Researcher: Which surface of the target, a bacterial profilin, does this nanobody cover?

The target sequence is MSVATPDWVARHDAKLVASENGQSWMLFFGDELTYLISLIPSKGKHGVKIMQTINGKQLPCDKIFDTADEACLAGLDVFRAKVGW

The starting nanobody is QVQLQESGGGLVQPGGSLRLSCTASESFSNVNSMGWYRQISGKERELVARIIIRSGRTDYSDSVKGRFTITRDNTKNTVYLQMNSLKRGDTAVYYCNAFVVRRGLFSEIWGQGTQVTVSS

A model of the two together, with the target as the first chain:
Amino acid sequence: MSVATPDWVARHDAKLVASENGQSWMLFFGDELTYLISLIPSKGKHGVKIMQTINGKQLPCDKIFDTADEACLAGLDVFRAKVGW
Amino acid sequence: QVQLQESGGGLVQPGGSLRLSCTASESFSNVNSMGWYRQISGKERELVARIIIRSGRTDYSDSVKGRFTITRDNTKNTVYLQMNSLKRGDTAVYYCNAFVVRRGLFSEIWGQGTQVTVSS
């Protein structure tokens, strides 16, 4: 819910903005929102969805997590791995 | 809290046109982007068009490019979707969507949906 912006996000001139309800996060580059990371319920725990906002396509992540914070960090790691950061 | 009100749906023949409207209950000053999604019966909701409020940049799905145009009127807190050359495959519930950013946090807001039916 209160995930701090990782250093590697800021080093690439991006911003991580949390939702008011604590269930999603958005990566911004400048004024353009580019990726939405959302918590989804999965087997009584937390899954995560990572979506490119411009085309609606998702990056795969099948893992589930005990806490929302773990799910968020894992979603960020999936994005980081995909883009090679 | 921002609310979205859609209008303009209805029944139209193939080849016809409709214009959807979506009005935000507050000024666009905190609205990052607005867009239209649709849900064709039996399918997942899919992006149709998006506009970034500050820059005016627009994006469209491939299935509607050249036929649909998203525009904004910041003085009326409204976005429009002009839908031309409508096909039976465009029949769906169309939903307005907004991302609002305040005090370093965002909200995703959805309208109630408006039915568009393309049928002869």

Modeller: It covers a patch of beta strands and adjoining loops, with a mix of hydrophobic, polar and charged side chains. All structures here are predictions, and each effect on binding is computed from them rather than measured. Numbering runs sequentially along each chain, without an antibody scheme. Each mutant is compared with the parent sequence, meaning the best design so far.

Researcher: What does F106Y, in the binder's CDR3, do?

Modeller: The modelled interaction gets weaker. F106 nestles among target V17, A18, S19, S24, W25, M26 and L36, and its backbone hydrogen-bonds to those of target A18 and E20. With tyrosine, the binder has no reliable placement, perhaps because the added hydroxyl is hard to accommodate there.

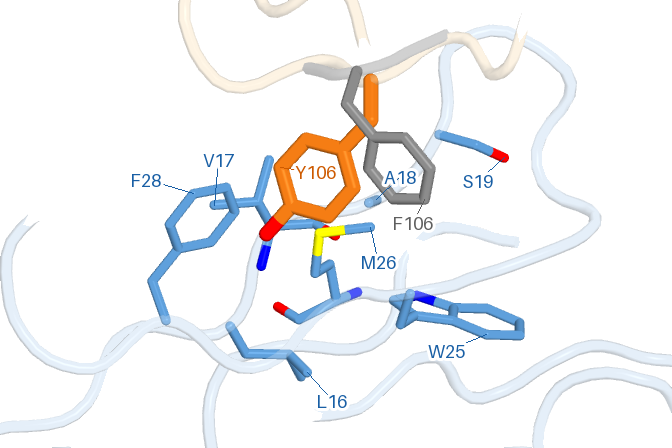
F106Y is overlaid on the parent's pose beside target L16, V17, A18, S19, W25, M26 and F28, with the old side chain gray, the new one orange and target residues blue. Only one of the repeated predictions is pictured each time, with dashes for its possible hydrogen bonds; a bond that most other predictions lack is treated as absent in the text.

Researcher: And S33Y, in CDR1?

Modeller: It weakens the modelled interaction. Binder S33 only grazes target L33, and the mutant's complex is uncertain. There may be too little room for an aromatic ring.

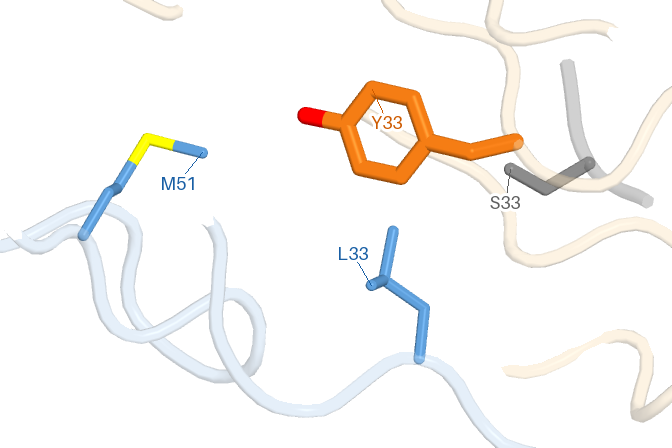
S33Y is shown with target L33 and M51.

Researcher: How does G104I, in CDR3, fare?

Modeller: The predicted interaction is weaker. The glycine brushes target V17 and A18, whereas the isoleucine mutant cannot be placed with confidence. Glycine permits backbone shapes that isoleucine resists, and the loop may need one.

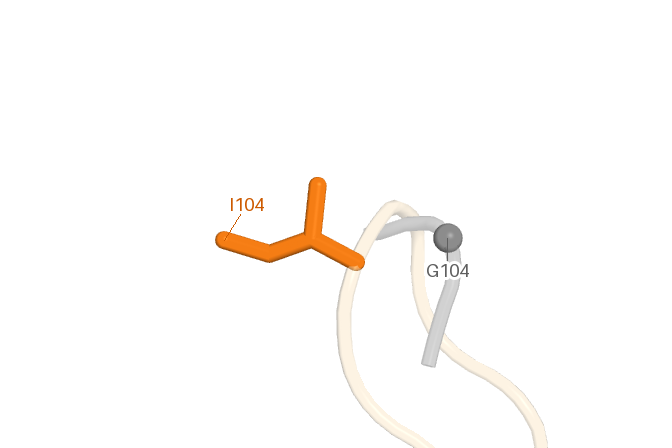
G104I is overlaid on the parent's pose, with no target residue near enough to draw.

Researcher: What about R50T, in CDR2?

Modeller: The modelled interaction is essentially unchanged, and the parent sequence keeps R50. Both arginine and threonine make only glancing contact with target T53, suggesting that this side chain contributes little in the starting design.

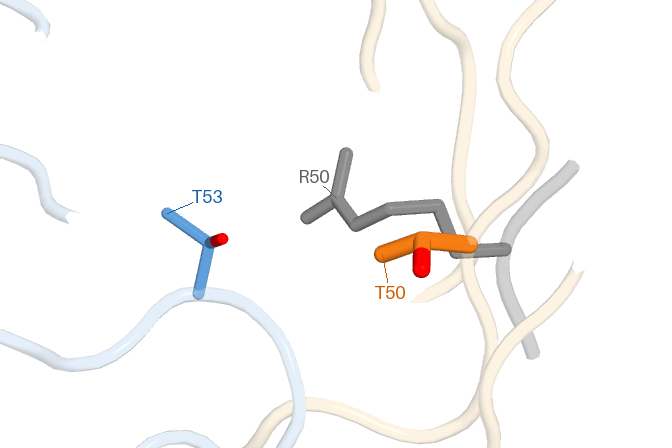
R50T is shown with target T53.

Researcher: What happens with R54K, in the same loop?

Modeller: The modelled interaction gets stronger, and R54K enters the parent sequence. Both residues rest against target D31 and form a salt bridge with it, so a positive charge suits this acidic neighbour. The contacts do not explain lysine's advantage.

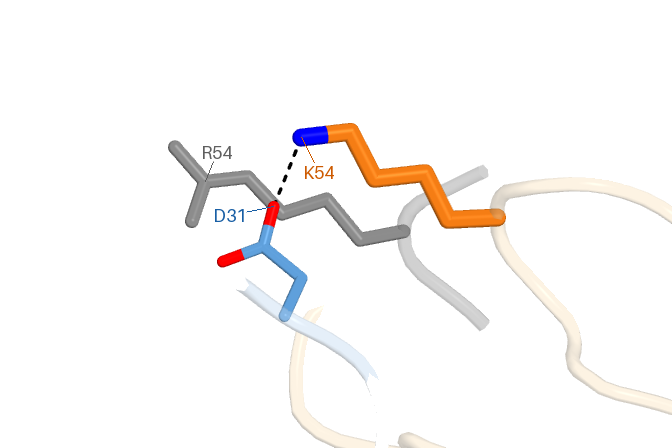
R54K is shown with target D31.

Researcher: And L105E, in CDR3?

Modeller: This mutation makes the predicted interaction weaker. The leucine lies against target A18 and E20, while glutamate leaves no dependable binding arrangement. It replaces a nonpolar surface with a negative charge that target E20 plausibly repels.

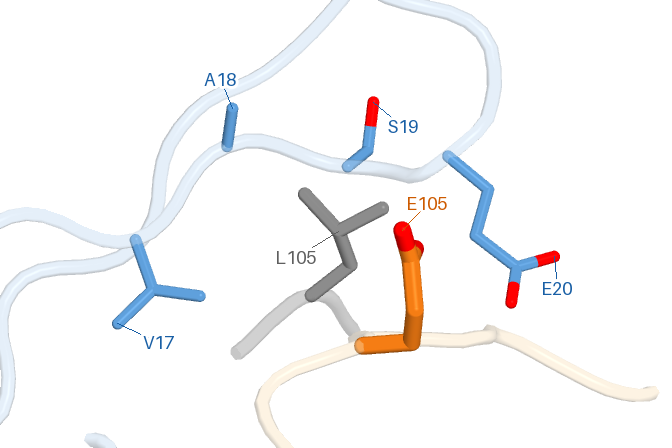
L105E is overlaid on the parent's pose beside target V17, A18, S19 and E20.

Researcher: What does R57E do in CDR2?

Modeller: The modelled interaction weakens. R57 forms a salt bridge with target E32 and leans on target I54, but glutamate holds no lasting contact, as expected if like charges now repel. Binder R50 also loses its hydrogen bond to the backbone of target T53, and binder I52 loses its contact with target E32.

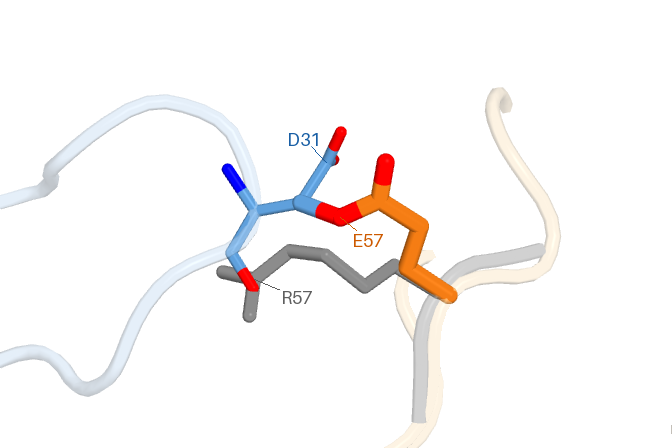
R57E is shown near target D31, with the parent overlaid on the mutant's pose.

Researcher: How does F106Y fare with K54 present?

Modeller: The modelled interaction gets much weaker. The parent's phenylalanine has the same broad packing and backbone hydrogen bonds as before, and tyrosine again leaves the complex uncertain. Both backgrounds therefore disfavor the hydroxyl.

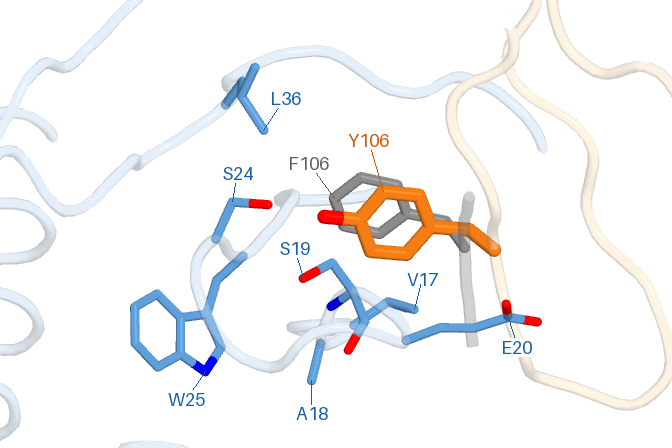
F106Y is overlaid on the parent's pose beside target V17, A18, S19, E20, S24, W25 and L36.

Researcher: And F106Q?

Modeller: It greatly weakens the predicted interaction, and no trustworthy placement emerges. A flexible polar amide is probably a poor substitute for a ring lying against target V17, M26 and L36. Together with tyrosine, this suggests that the site prefers a wholly nonpolar side chain.

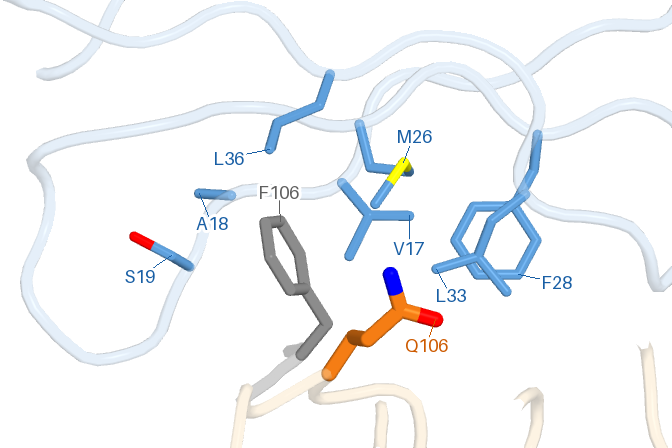
F106Q is overlaid on the parent's pose beside target V17, A18, S19, M26, F28, L33 and L36.

Researcher: What about S55R, in CDR2?

Modeller: The modelled interaction comes out weaker. The serine has no consistent contact with the target, and the arginine mutant cannot be positioned reliably, so the contacts offer no explanation.

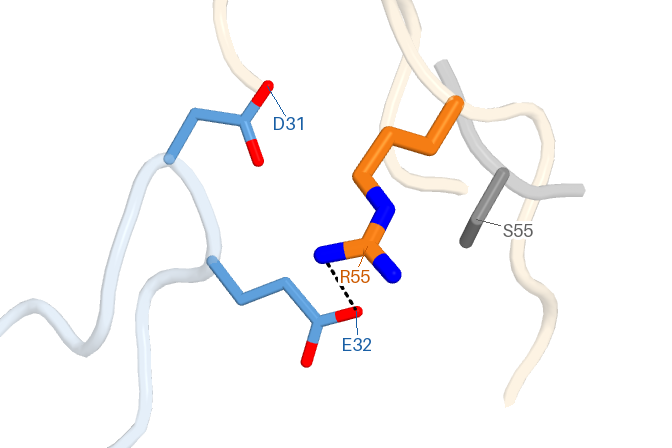
S55R is shown with target D31 and E32.

Researcher: What happens with F99L, in CDR3?

Modeller: The modelled interaction gets much stronger, making R54K+F99L the parent sequence. Phenylalanine touches target M26, L33 and L36, while leucine keeps only L36. Elsewhere, binder N32 gains contact with target M26, binder R57 hydrogen-bonds to the backbone of target L33, and binder D59 meets target T53. In exchange, N32 gives up target L33 and its hydrogen bond to the backbone of target D31, and binder framework residue L47 leaves target N55.

The smaller, still hydrophobic side chain may let the whole binder settle more comfortably. A residue can thus lose contacts of its own while the predicted interface improves.

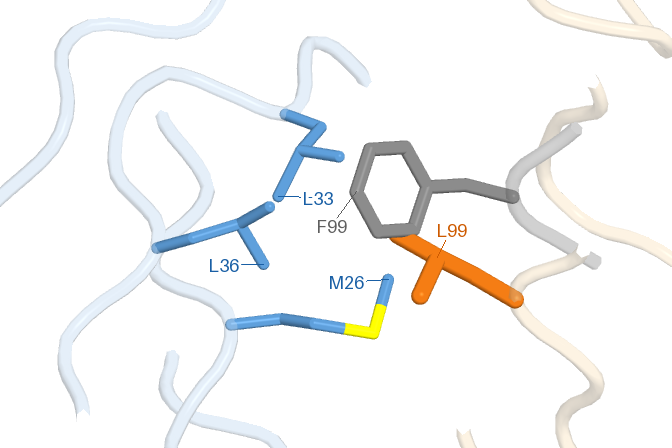
F99L is shown with target M26, L33 and L36.

Researcher: And L99K at that position?

Modeller: The predicted interaction becomes far weaker. Leucine's contact with target L36 gives way to an uncertain complex. Burying a charge against this hydrophobic patch is probably costly, since lysine must shed its surrounding water.

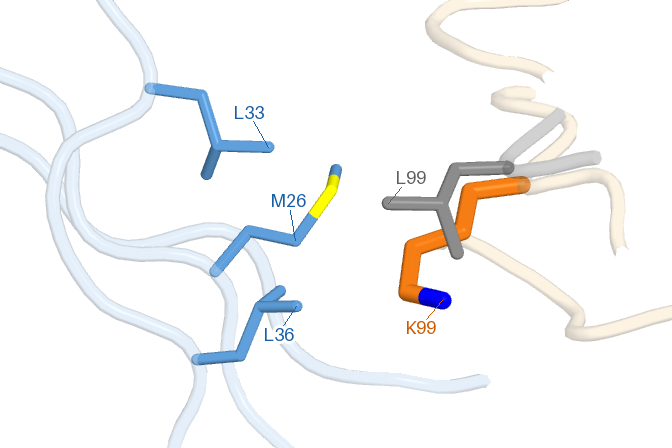
L99K is shown with target M26, L33 and L36.

Researcher: What does S55R do with L99 present?

Modeller: It leaves the modelled interaction about the same, so S55 stays. Serine still has no regular partner, whereas arginine now forms salt bridges with target D31 and E32 and rests against E32. Desolvating and immobilizing the long side chain may offset those gains. Since this mutation is unfavorable before F99L, its effect depends on the background.

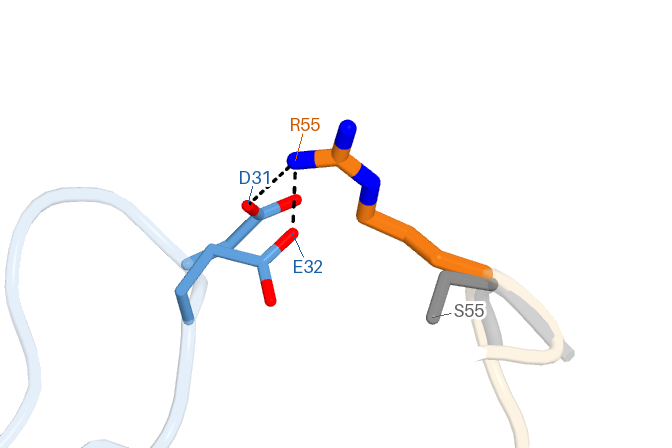
S55R is shown with target D31 and E32.

Researcher: How about T58A, in CDR2?

Modeller: The modelled interaction gets weaker. Neither threonine nor alanine steadily touches the target, and binder L99 actually gains contact with target M26. The contacts leave this result unexplained.

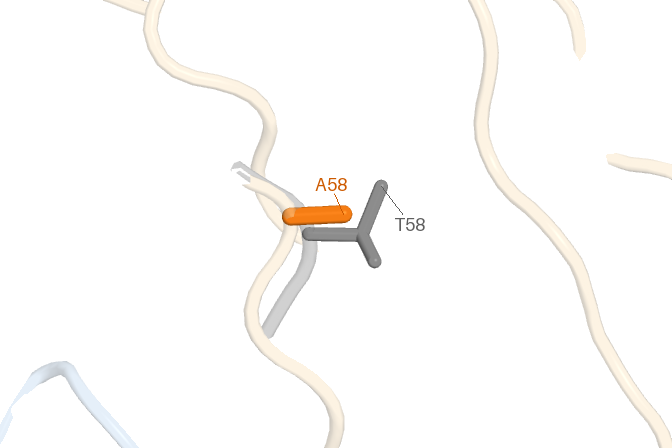
T58A is shown, with no target residue near enough to draw.

Researcher: And I52A, in the same loop?

Modeller: It strengthens the modelled interaction and joins the parent sequence. In this background, neither isoleucine nor alanine has a persistent target contact. Binder L99 gains target M26, while binder R57 loses its hydrogen bond to the backbone of target L33. Removing bulk may help the loops adjust, but the M26 contact also appears with T58A, so it cannot alone explain the gain.

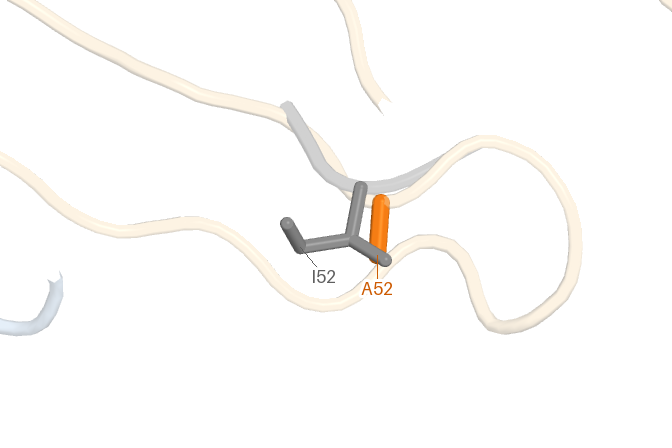
I52A is shown, with no target residue near enough to draw.

Researcher: What does L99I do in CDR3?

Modeller: The modelled interaction is much weaker. Leucine reaches target M26 and L36, but isoleucine reaches only M26. Binder N32 and V101 both lose contact with M26, although new hydrogen bonds link binder N32 to the backbone of target D31 and binder S55 to target E32. Isoleucine is the same size as leucine but branches nearer the backbone, so shape appears to matter as well as hydrophobicity.

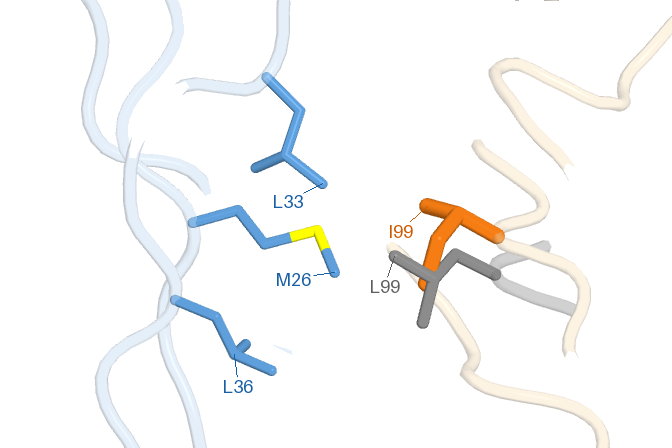
L99I is shown with target M26, L33 and L36.

Researcher: Which design is best overall?

Modeller: I52A+R54K+F99L, whose modelled interaction is much stronger than the starting design's and whose interface is predicted with confidence.

Its sequence is QVQLQESGGGLVQPGGSLRLSCTASESFSNVNSMGWYRQISGKERELVARIAIKSGRTDYSDSVKGRFTITRDNTKNTVYLQMNSLKRGDTAVYYCNALVVRRGLFSEIWGQGTQVTVSS

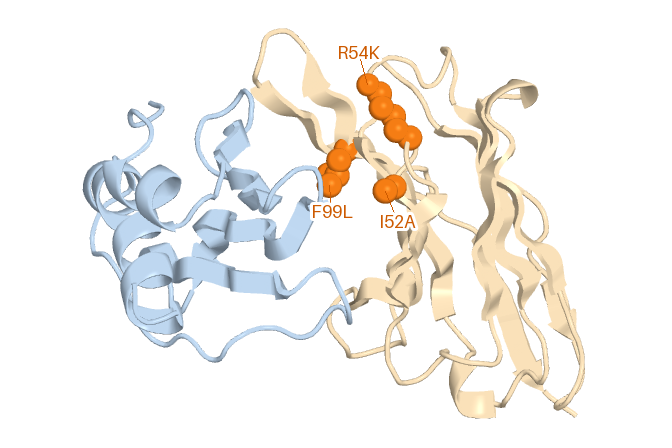
The whole final complex shows the target in pale blue and the binder in pale orange, with the side chains of I52A+R54K+F99L as orange spheres.

Researcher: What does this target want from a binder?

Modeller: The predictions favor a hydrophobic CDR3 fitted closely to the target's strands. Binder F106 lies against target V17 to S19 and S24 to M26, and pairs its backbone with target A18 and E20. Beside it, binder L105 covers target A18 to E20, and the small polar S107 hydrogen-bonds to E20. Leucine is the preferred residue tried at binder position 99, against target M26 and L36, with binder V101 also on M26 and binder N32 on target M26 and F28.

Around that core, they favor complementary charges: binder R57 with target E32, and binder framework D62 with target K57. Binder D59 adds contact with target T53 and I54, and binder L47 with target G56. Alanine at binder position 52 and lysine at 54 are favored too, though neither is among the final design's main contacts.

On the binder, the predictions argue against added polarity at 106, negative charge at 57 or 105, lysine or isoleucine at 99, bulky replacements at 33 or 104, and alanine at 58. Arginine at 55 brings no predicted benefit, even when it forms salt bridges.